Mutating a nanobody against an archaeal endonuclease

The target is an endonuclease from Archaea, possibly a single domain of it: MREKRLYKPIIELFNKLGYHKVQKEVPIFENIITGKRVDLVFINGVKKSAVEVKVKDWEKALFQAYLNAYFFDKSYVALPKDIVDKLNLEIFKSYHVGVISVHKRHPEIVLEARGIAW

The starting nanobody, numbered sequentially along the chain as the target is: QVQLQESGGGLVQAGGSLRLSCAASERTSRLIFAGWFRQAPGREREFLAQIAGNGRLTYYAESVKDRTTISRDNAKNTVYLEMNNLNADDTGIYFCAALQPKPPSRFDWTYYWGQGTQVTVSS

All structures here come from models, and the effects on binding are predicted from them rather than measured.

The first candidate carries Arg106→Thr and Phe107→Leu in CDR3. In the parent, Arg106 rests against target Trp118, while Phe107 only grazes target Tyr70 and Phe71. The takeaway for this pair is that predicted binding deteriorates sharply. The variant has no reliable placement on the target, so there are no new contacts to tell us which mutation does the damage.

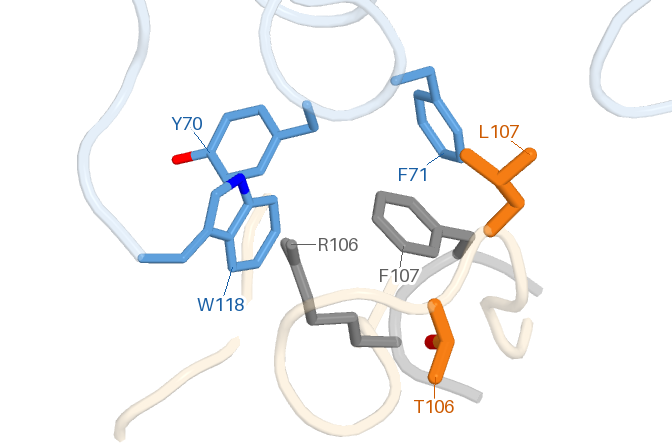
Arg106→Thr and Phe107→Leu laid onto the parent's pose, with old side chains gray, new ones orange, and target Tyr70, Phe71 and Trp118 blue. These views use one predicted model apiece and draw its polar contacts as dashes; the text counts only contacts that most of the models share.

Again from the starting design, we have Ile32→Thr and Phe33→Leu in CDR1, with Tyr111→Leu in CDR3. Binder Ile32 touches target Tyr70, Phe33 lies across the target's helical Phe63, Tyr66, Leu67 and Tyr70, and Tyr111 meets target Asn31. This binder should bind far less avidly than the parent. No convincing pose emerges; a polar threonine may be a poor partner for so hydrophobic a helix face, though its effect is not isolated.

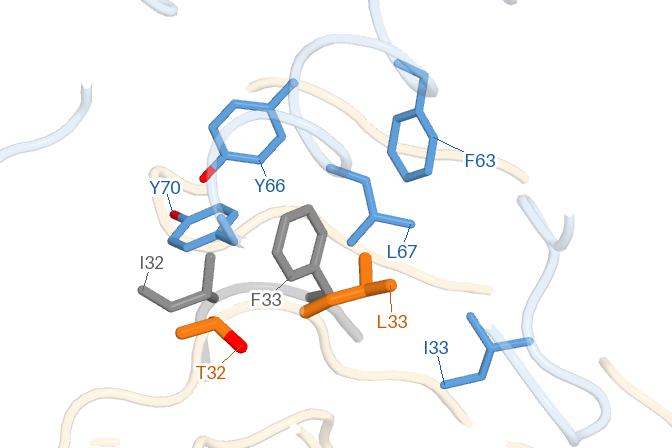
Phe33→Leu and Ile32→Thr beside target Phe63, Tyr66, Leu67 and Tyr70.

Next come Thr28→Asn, Arg106→Thr and Tyr111→Ile. Thr28 in CDR1 has no lasting contact, whereas Arg106 and Tyr111 touch the target's loop residues Trp118 and Asn31, respectively. The modelled grip loosens greatly, and the starting design remains the parent. With no dependable pose to inspect, I can only suspect the CDR3 mutations, which shorten side chains that reached the target.

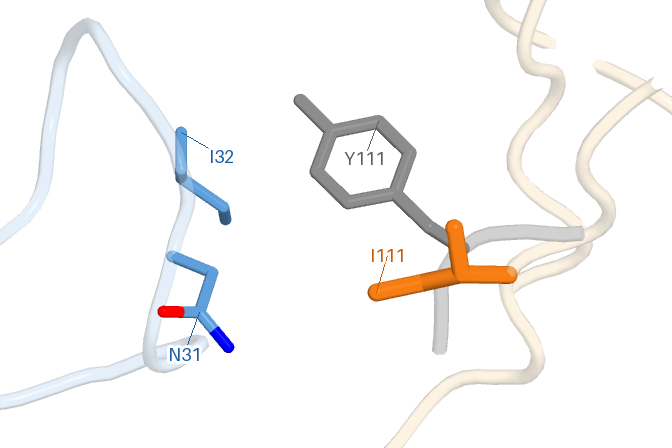
Tyr111→Ile laid onto the parent's pose, near target Asn31 and Ile32.

Phe33→Val trims the CDR1 ring lying on the target helix, and Pro101→Val changes a CDR3 residue with no consistent partner. Here the prediction is that binding improves, and both mutations are carried forward. Val33 keeps target Phe63 and Leu67, while Val101 reaches target Phe71 and Trp118. Binder Ile32 gains a backbone hydrogen bond to target Tyr66 and contact with Leu67, and binder Pro103 meets target Trp118, although binder Trp109 leaves target Tyr70. The gain could come from new hydrophobic packing by CDR3, a better-seated CDR1, or both.

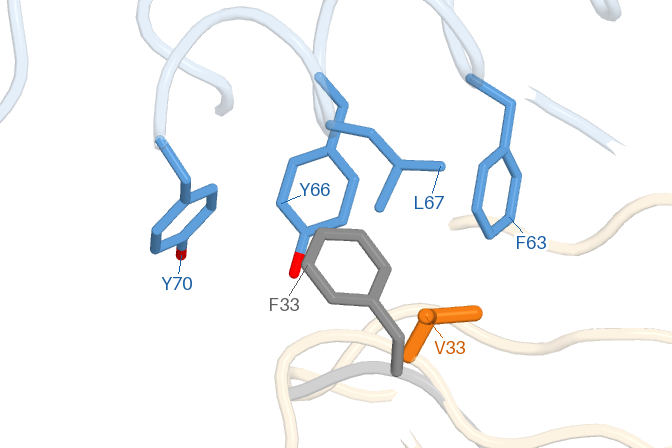
Phe33→Val against target Phe63, Tyr66, Leu67 and Tyr70.

On this parent, Ile51→Thr and Leu57→Phe in CDR2 join Trp109→Ile in CDR3. Ile51 skims target Phe63, and Trp109 touches target Phe71. Leu57 nestles among target Leu62, Phe63, Tyr66 and Tyr95, with a backbone hydrogen bond to Tyr95. We should expect much less avid binding than the parent's. The pose shifts: Phe57 loses Tyr95 altogether, binder Val33 and Gln50 come off Phe63, and Thr51 sits clear, though Ile109 keeps Phe71. The phenyl ring may be too bulky for the leucine's niche.

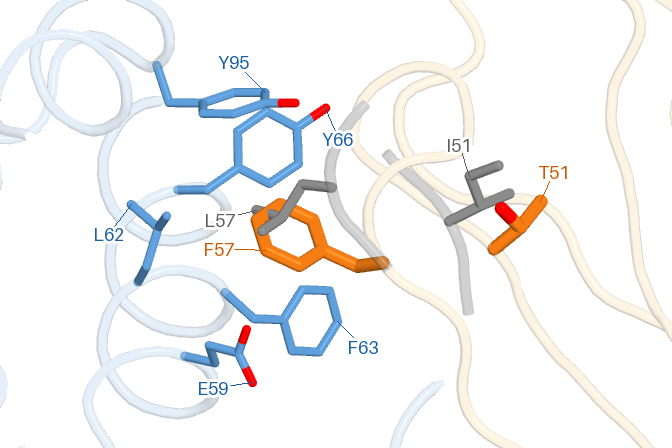
Leu57→Phe and Ile51→Thr with target Leu62, Phe63, Tyr66 and Tyr95.

Val33→Phe restores the original ring where valine touches target Phe63 and Leu67, and Tyr111→Gln replaces the residue on target Asn31. The predicted grip loosens. Phe33 adds target Tyr70 and Phe71, Gln111 moves to target Ile32, and binder Arg106 bonds to the backbone of target Phe72. However, the backbone hydrogen bonds from binder Ile32 to target Tyr66 and from binder Leu57 to target Tyr95 disappear, and the extra packing probably does not repay their loss.

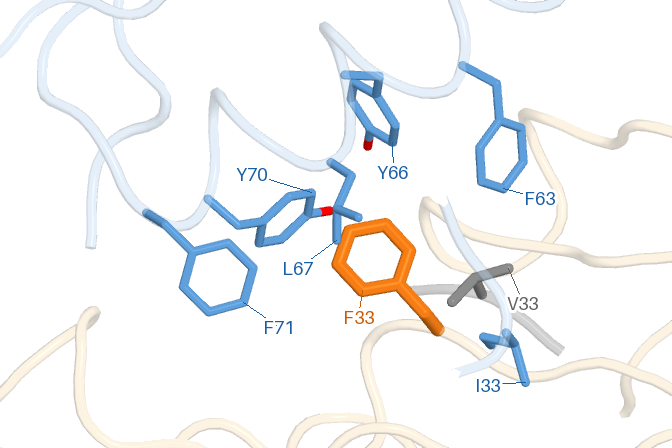
Val33→Phe against target Phe63, Leu67, Tyr70 and Phe71.

Now take Ile32→Leu, Pro103→Phe and Tyr111→Trp. Binder Ile32 bonds to target Tyr66 and leans on Leu67 and Tyr70; Pro103 touches target Trp118, and Tyr111 target Asn31. The upshot is that computed binding deteriorates. Leu32 keeps the isoleucine's contacts and adds packing against Tyr66, Phe103 stays on Trp118, and Trp111 moves to target Ile32 and Ile33. These contacts do not explain the decline.

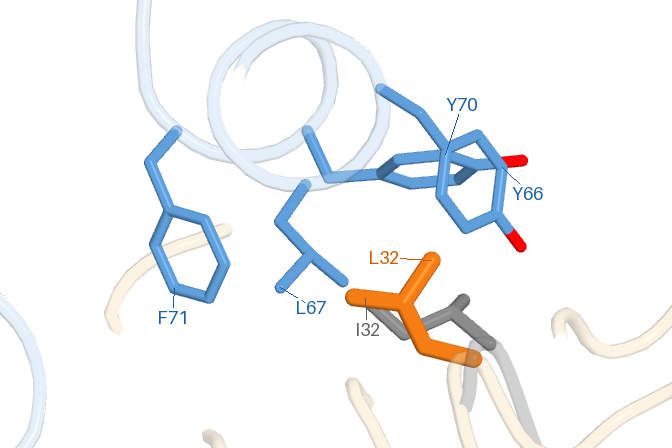
Ile32→Leu beside target Tyr66, Leu67, Tyr70 and Phe71.

Another candidate combines Ile32→Glu, Arg56→Met and Arg106→Leu. Binder Ile32 sits on the helix as before, and Arg56 in CDR2 brushes target Tyr95. In this parent Arg106 lies along target Tyr70, Phe71 and Trp118 and forms a salt bridge with Asp73. The variant should bind far less avidly than the parent, and it cannot be placed with confidence. Glutamate brings charge to a hydrophobic patch and leucine cannot make the salt bridge; either could be costly.

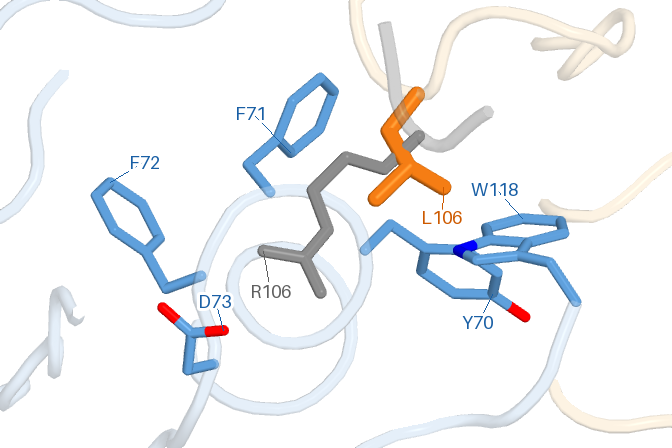
Arg106→Leu with target Tyr70, Phe71, Asp73 and Trp118.

Ser105→Gly, Phe107→Leu and Trp109→Arg all fall in CDR3. Of the old residues only Trp109 has a persistent partner, target Phe71. The modelled grip tightens, and this candidate becomes the parent. Arg109 still lies against Phe71 and adds a hydrogen bond to the backbone of target Ile28. Gly105 and Leu107 stay off the target, and binder Arg106 loses target Trp118. Arginine's long stem and polar tip plausibly suit this spot, but altered loop flexibility could also contribute.

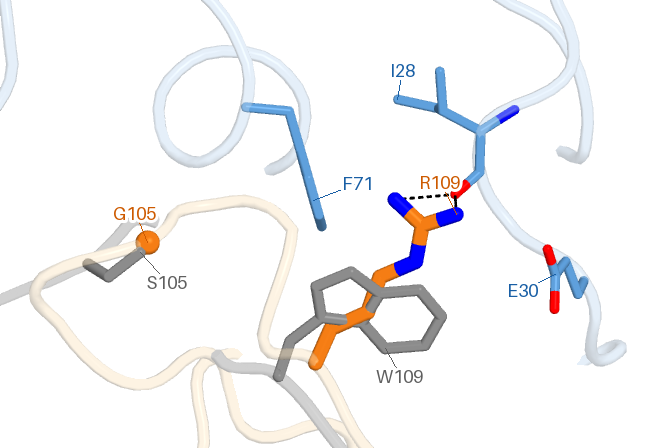
Trp109→Arg and Ser105→Gly with target Ile28, Glu30 and Phe71.

Next are Gln50→Trp in CDR2, and Ala97→Phe and Leu99→Asp in CDR3. Gln50 touches target Ile33 and Phe63, Ala97 the same Ile33, and Leu99 target Phe29. The verdict is that predicted binding deteriorates severely. No trustworthy pose results. The large rings may crowd the target loop around Ile33, and aspartate is an unlikely partner for a phenylalanine.

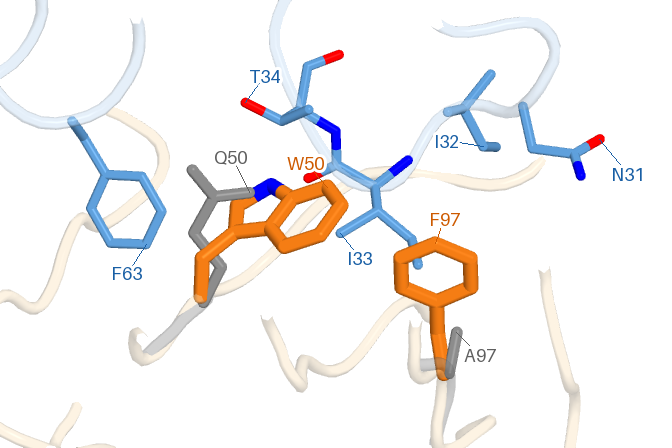
Gln50→Trp and Ala97→Phe laid onto the parent's pose, near target Ile32, Ile33 and Phe63.

Leu57→Ile moves a branch point in the niche by target Tyr95. With it come Ala97→Leu, at the contact with target Ile33, and Arg109→Tyr, at the contact with target Ile28 and Phe71. This binder is expected to bind much less avidly than the parent. Ile57 keeps its packing and adds target Ile91, but loses the backbone bond to Tyr95. Leu97 meets target Ile32, and Tyr109 trades the Ile28 bond for target Phe29. Binder Tyr59 and Val101 also lose target Phe63 and Trp118, respectively, so the cost may be spread across the interface.

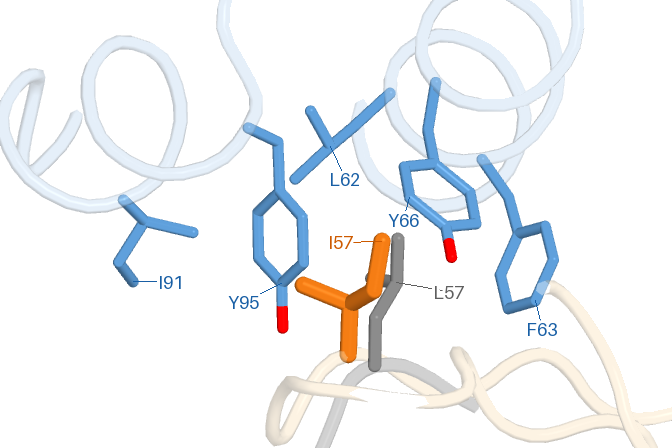
Leu57→Ile among target Leu62, Phe63, Tyr66, Ile91 and Tyr95.

Consider Gly55→Phe, Leu57→Phe and Pro103→Leu. Gly55 in CDR2 just reaches target Tyr95, Leu57 packs and bonds there, and Pro103 rests on target Trp118. The computed grip loosens greatly. Neither Phe55 nor Leu103 holds a contact, Phe57 again loses Tyr95, and CDR1 gives up packing on target Phe63 and Leu67. The recurrence suggests that phenylalanine fits position 57 poorly, although other mutations accompany it both times.

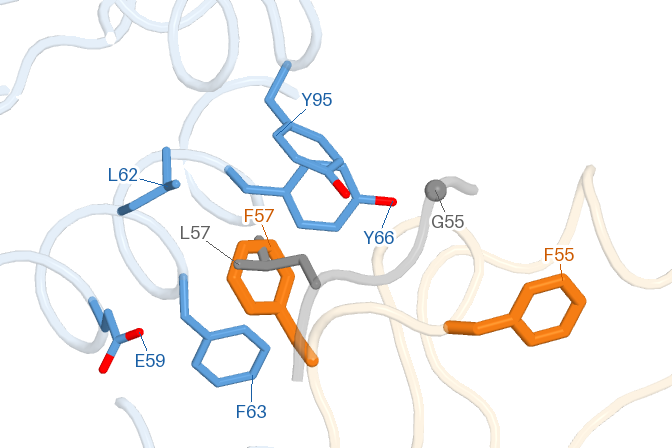
Leu57→Phe and Gly55→Phe with target Leu62, Phe63, Tyr66 and Tyr95.

Thr58→Tyr in CDR2 comes with Arg109→Tyr and Tyr111→Leu. Thr58 grazes target Phe63, Arg109 holds target Ile28 and Phe71, and Tyr111 now lies on target Glu30. The takeaway is that modelled binding deteriorates. Tyr58 remains marginal, Tyr109 touches target Phe29 and Phe71, and Leu111 finds target Ile33. The Ile28 hydrogen bond goes, as does a backbone bond from binder Gly53 to target Tyr66, and together these losses may account for the drop.

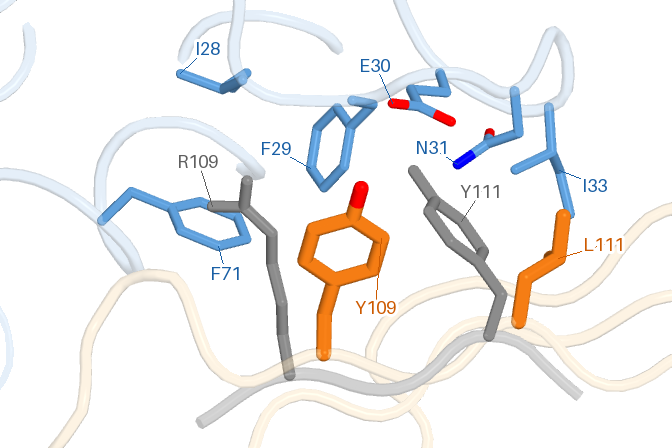
Arg109→Tyr and Tyr111→Leu near target Ile28, Phe29, Glu30, Ile33 and Phe71.

Arg56→Lys and Tyr59→Ala are both in CDR2, where Arg56 makes a backbone hydrogen bond to target Tyr95 and Tyr59 covers target Lys60 and Phe63. This binder should bind about as avidly as the parent, which is retained. Lys56 keeps the bond, as one might expect of a main-chain interaction. Ala59 keeps Phe63 but not Lys60, suggesting that the Lys60 contact matters little.

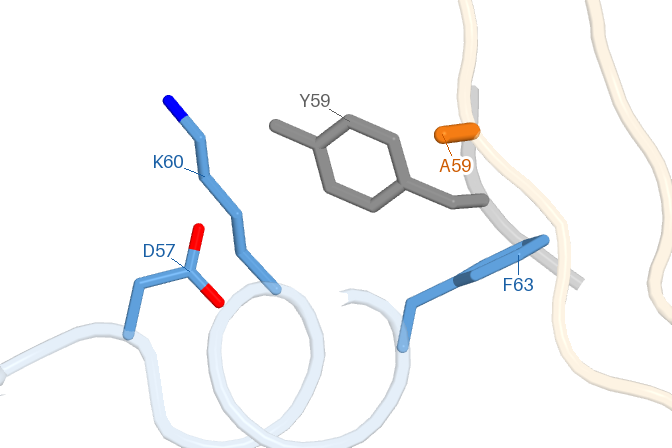
Tyr59→Ala beside target Asp57, Lys60 and Phe63.

Then we have Gly53→Phe in CDR2, with Arg109→Leu and Tyr111→Phe. Gly53 bonds through its backbone to target Tyr66, Arg109 engages target Ile28 and Phe71, and Tyr111 touches target Glu30. The predicted grip loosens drastically. Phe53 merely brushes Tyr66, and binder Leu57 loses that ring too. Leu109 touches target Phe29 and Phe71 without the Ile28 bond, Phe111 meets target Asn31 and Ile32, and binder Val101 slips from target Phe71 to Tyr70. Bulk at position 53 probably keeps CDR2 from approaching the helix closely.

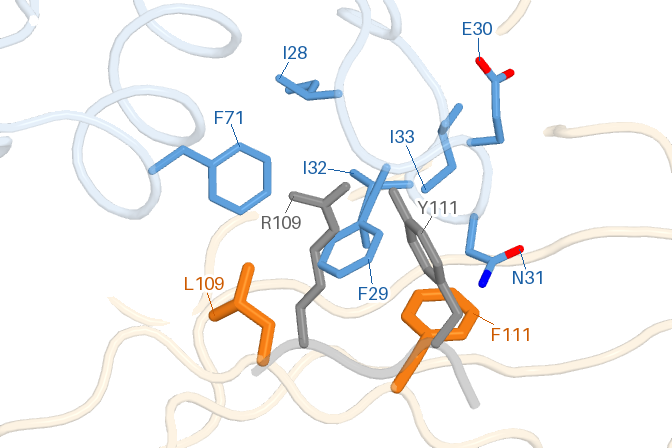
Tyr111→Phe and Arg109→Leu near target Ile28, Phe29, Asn31, Ile32 and Phe71.

Val33→Tyr, Asn54→Ile and Arg109→Tyr put a mutation in each CDR. Val33 touches target Ile33, Phe63 and Leu67, Asn54 only skirts target Tyr66, Tyr70 and Tyr95, and Arg109 holds target Ile28 and Phe71. The prediction is that binding improves, and all three are kept. Tyr33 spans target Ile32, Phe63 and Leu67, Ile54 settles against target Tyr66 and Tyr95, and Tyr109 retains only Phe71. Binder Phe37 and Arg106 lose target Ile32 and Tyr70, respectively. Putting a hydrophobic side chain against the target's tyrosines is an attractive explanation, but Ile54 is never tested alone. Evidently the Ile28 bond is dispensable in this setting.

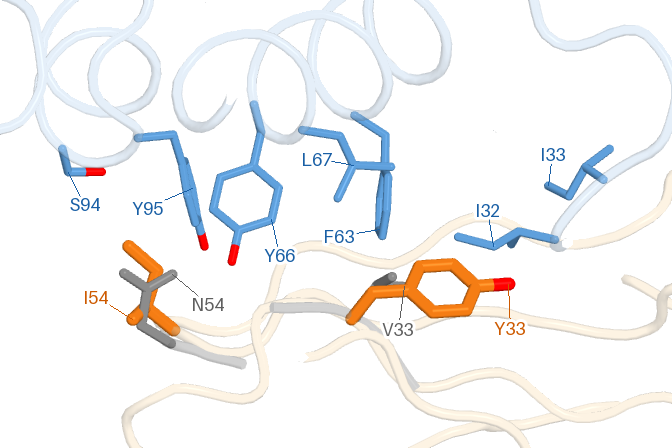
Val33→Tyr and Asn54→Ile with target Ile32, Phe63, Tyr66, Leu67 and Tyr95.

That candidate is the best overall, with a confidently modelled interface and far better predicted binding than the start. It carries Phe33→Tyr, Asn54→Ile, Pro101→Val, Ser105→Gly, Phe107→Leu and Trp109→Tyr: QVQLQESGGGLVQAGGSLRLSCAASERTSRLIYAGWFRQAPGREREFLAQIAGIGRLTYYAESVKDRTTISRDNAKNTVYLEMNNLNADDTGIYFCAALQVKPPGRLDYTYYWGQGTQVTVSS

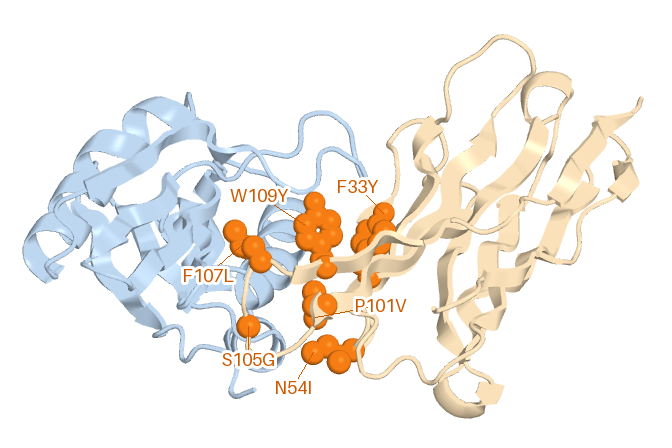
The final complex, with the target pale blue, the binder pale orange and the side chains that differ from the start as orange spheres.

For this target, the predictions favor hydrophobic cover of its helical Phe63, Tyr66, Leu67, Tyr70, Phe71 and Tyr95, with the binder's backbone close enough to hydrogen-bond to Tyr66 and Tyr95. In the binder, that means isoleucine at 32, glycine at 53, an aliphatic side chain at 54 and specifically leucine at 57. Valine or tyrosine at 33 can cover target Phe63 and Leu67. In CDR3, the compact Val101 and Pro103 suit target Trp118, Leu99 suits target Phe29, and arginine or tyrosine at 109 can meet target Phe71, depending on the accompanying mutations. Lysine at 56 and alanine at 59 are tolerated together.

The predictions disfavor polar or charged residues at binder positions 32 and 99, and large rings at 50, 53, 55, 57 and 97. Every candidate replacing binder Arg106 or Tyr111 also falls behind its parent. Because the mutations come in groups, these preferences are inferences, but added packing repeatedly fails to rescue candidates that lose backbone bonds to target Tyr66 or Tyr95.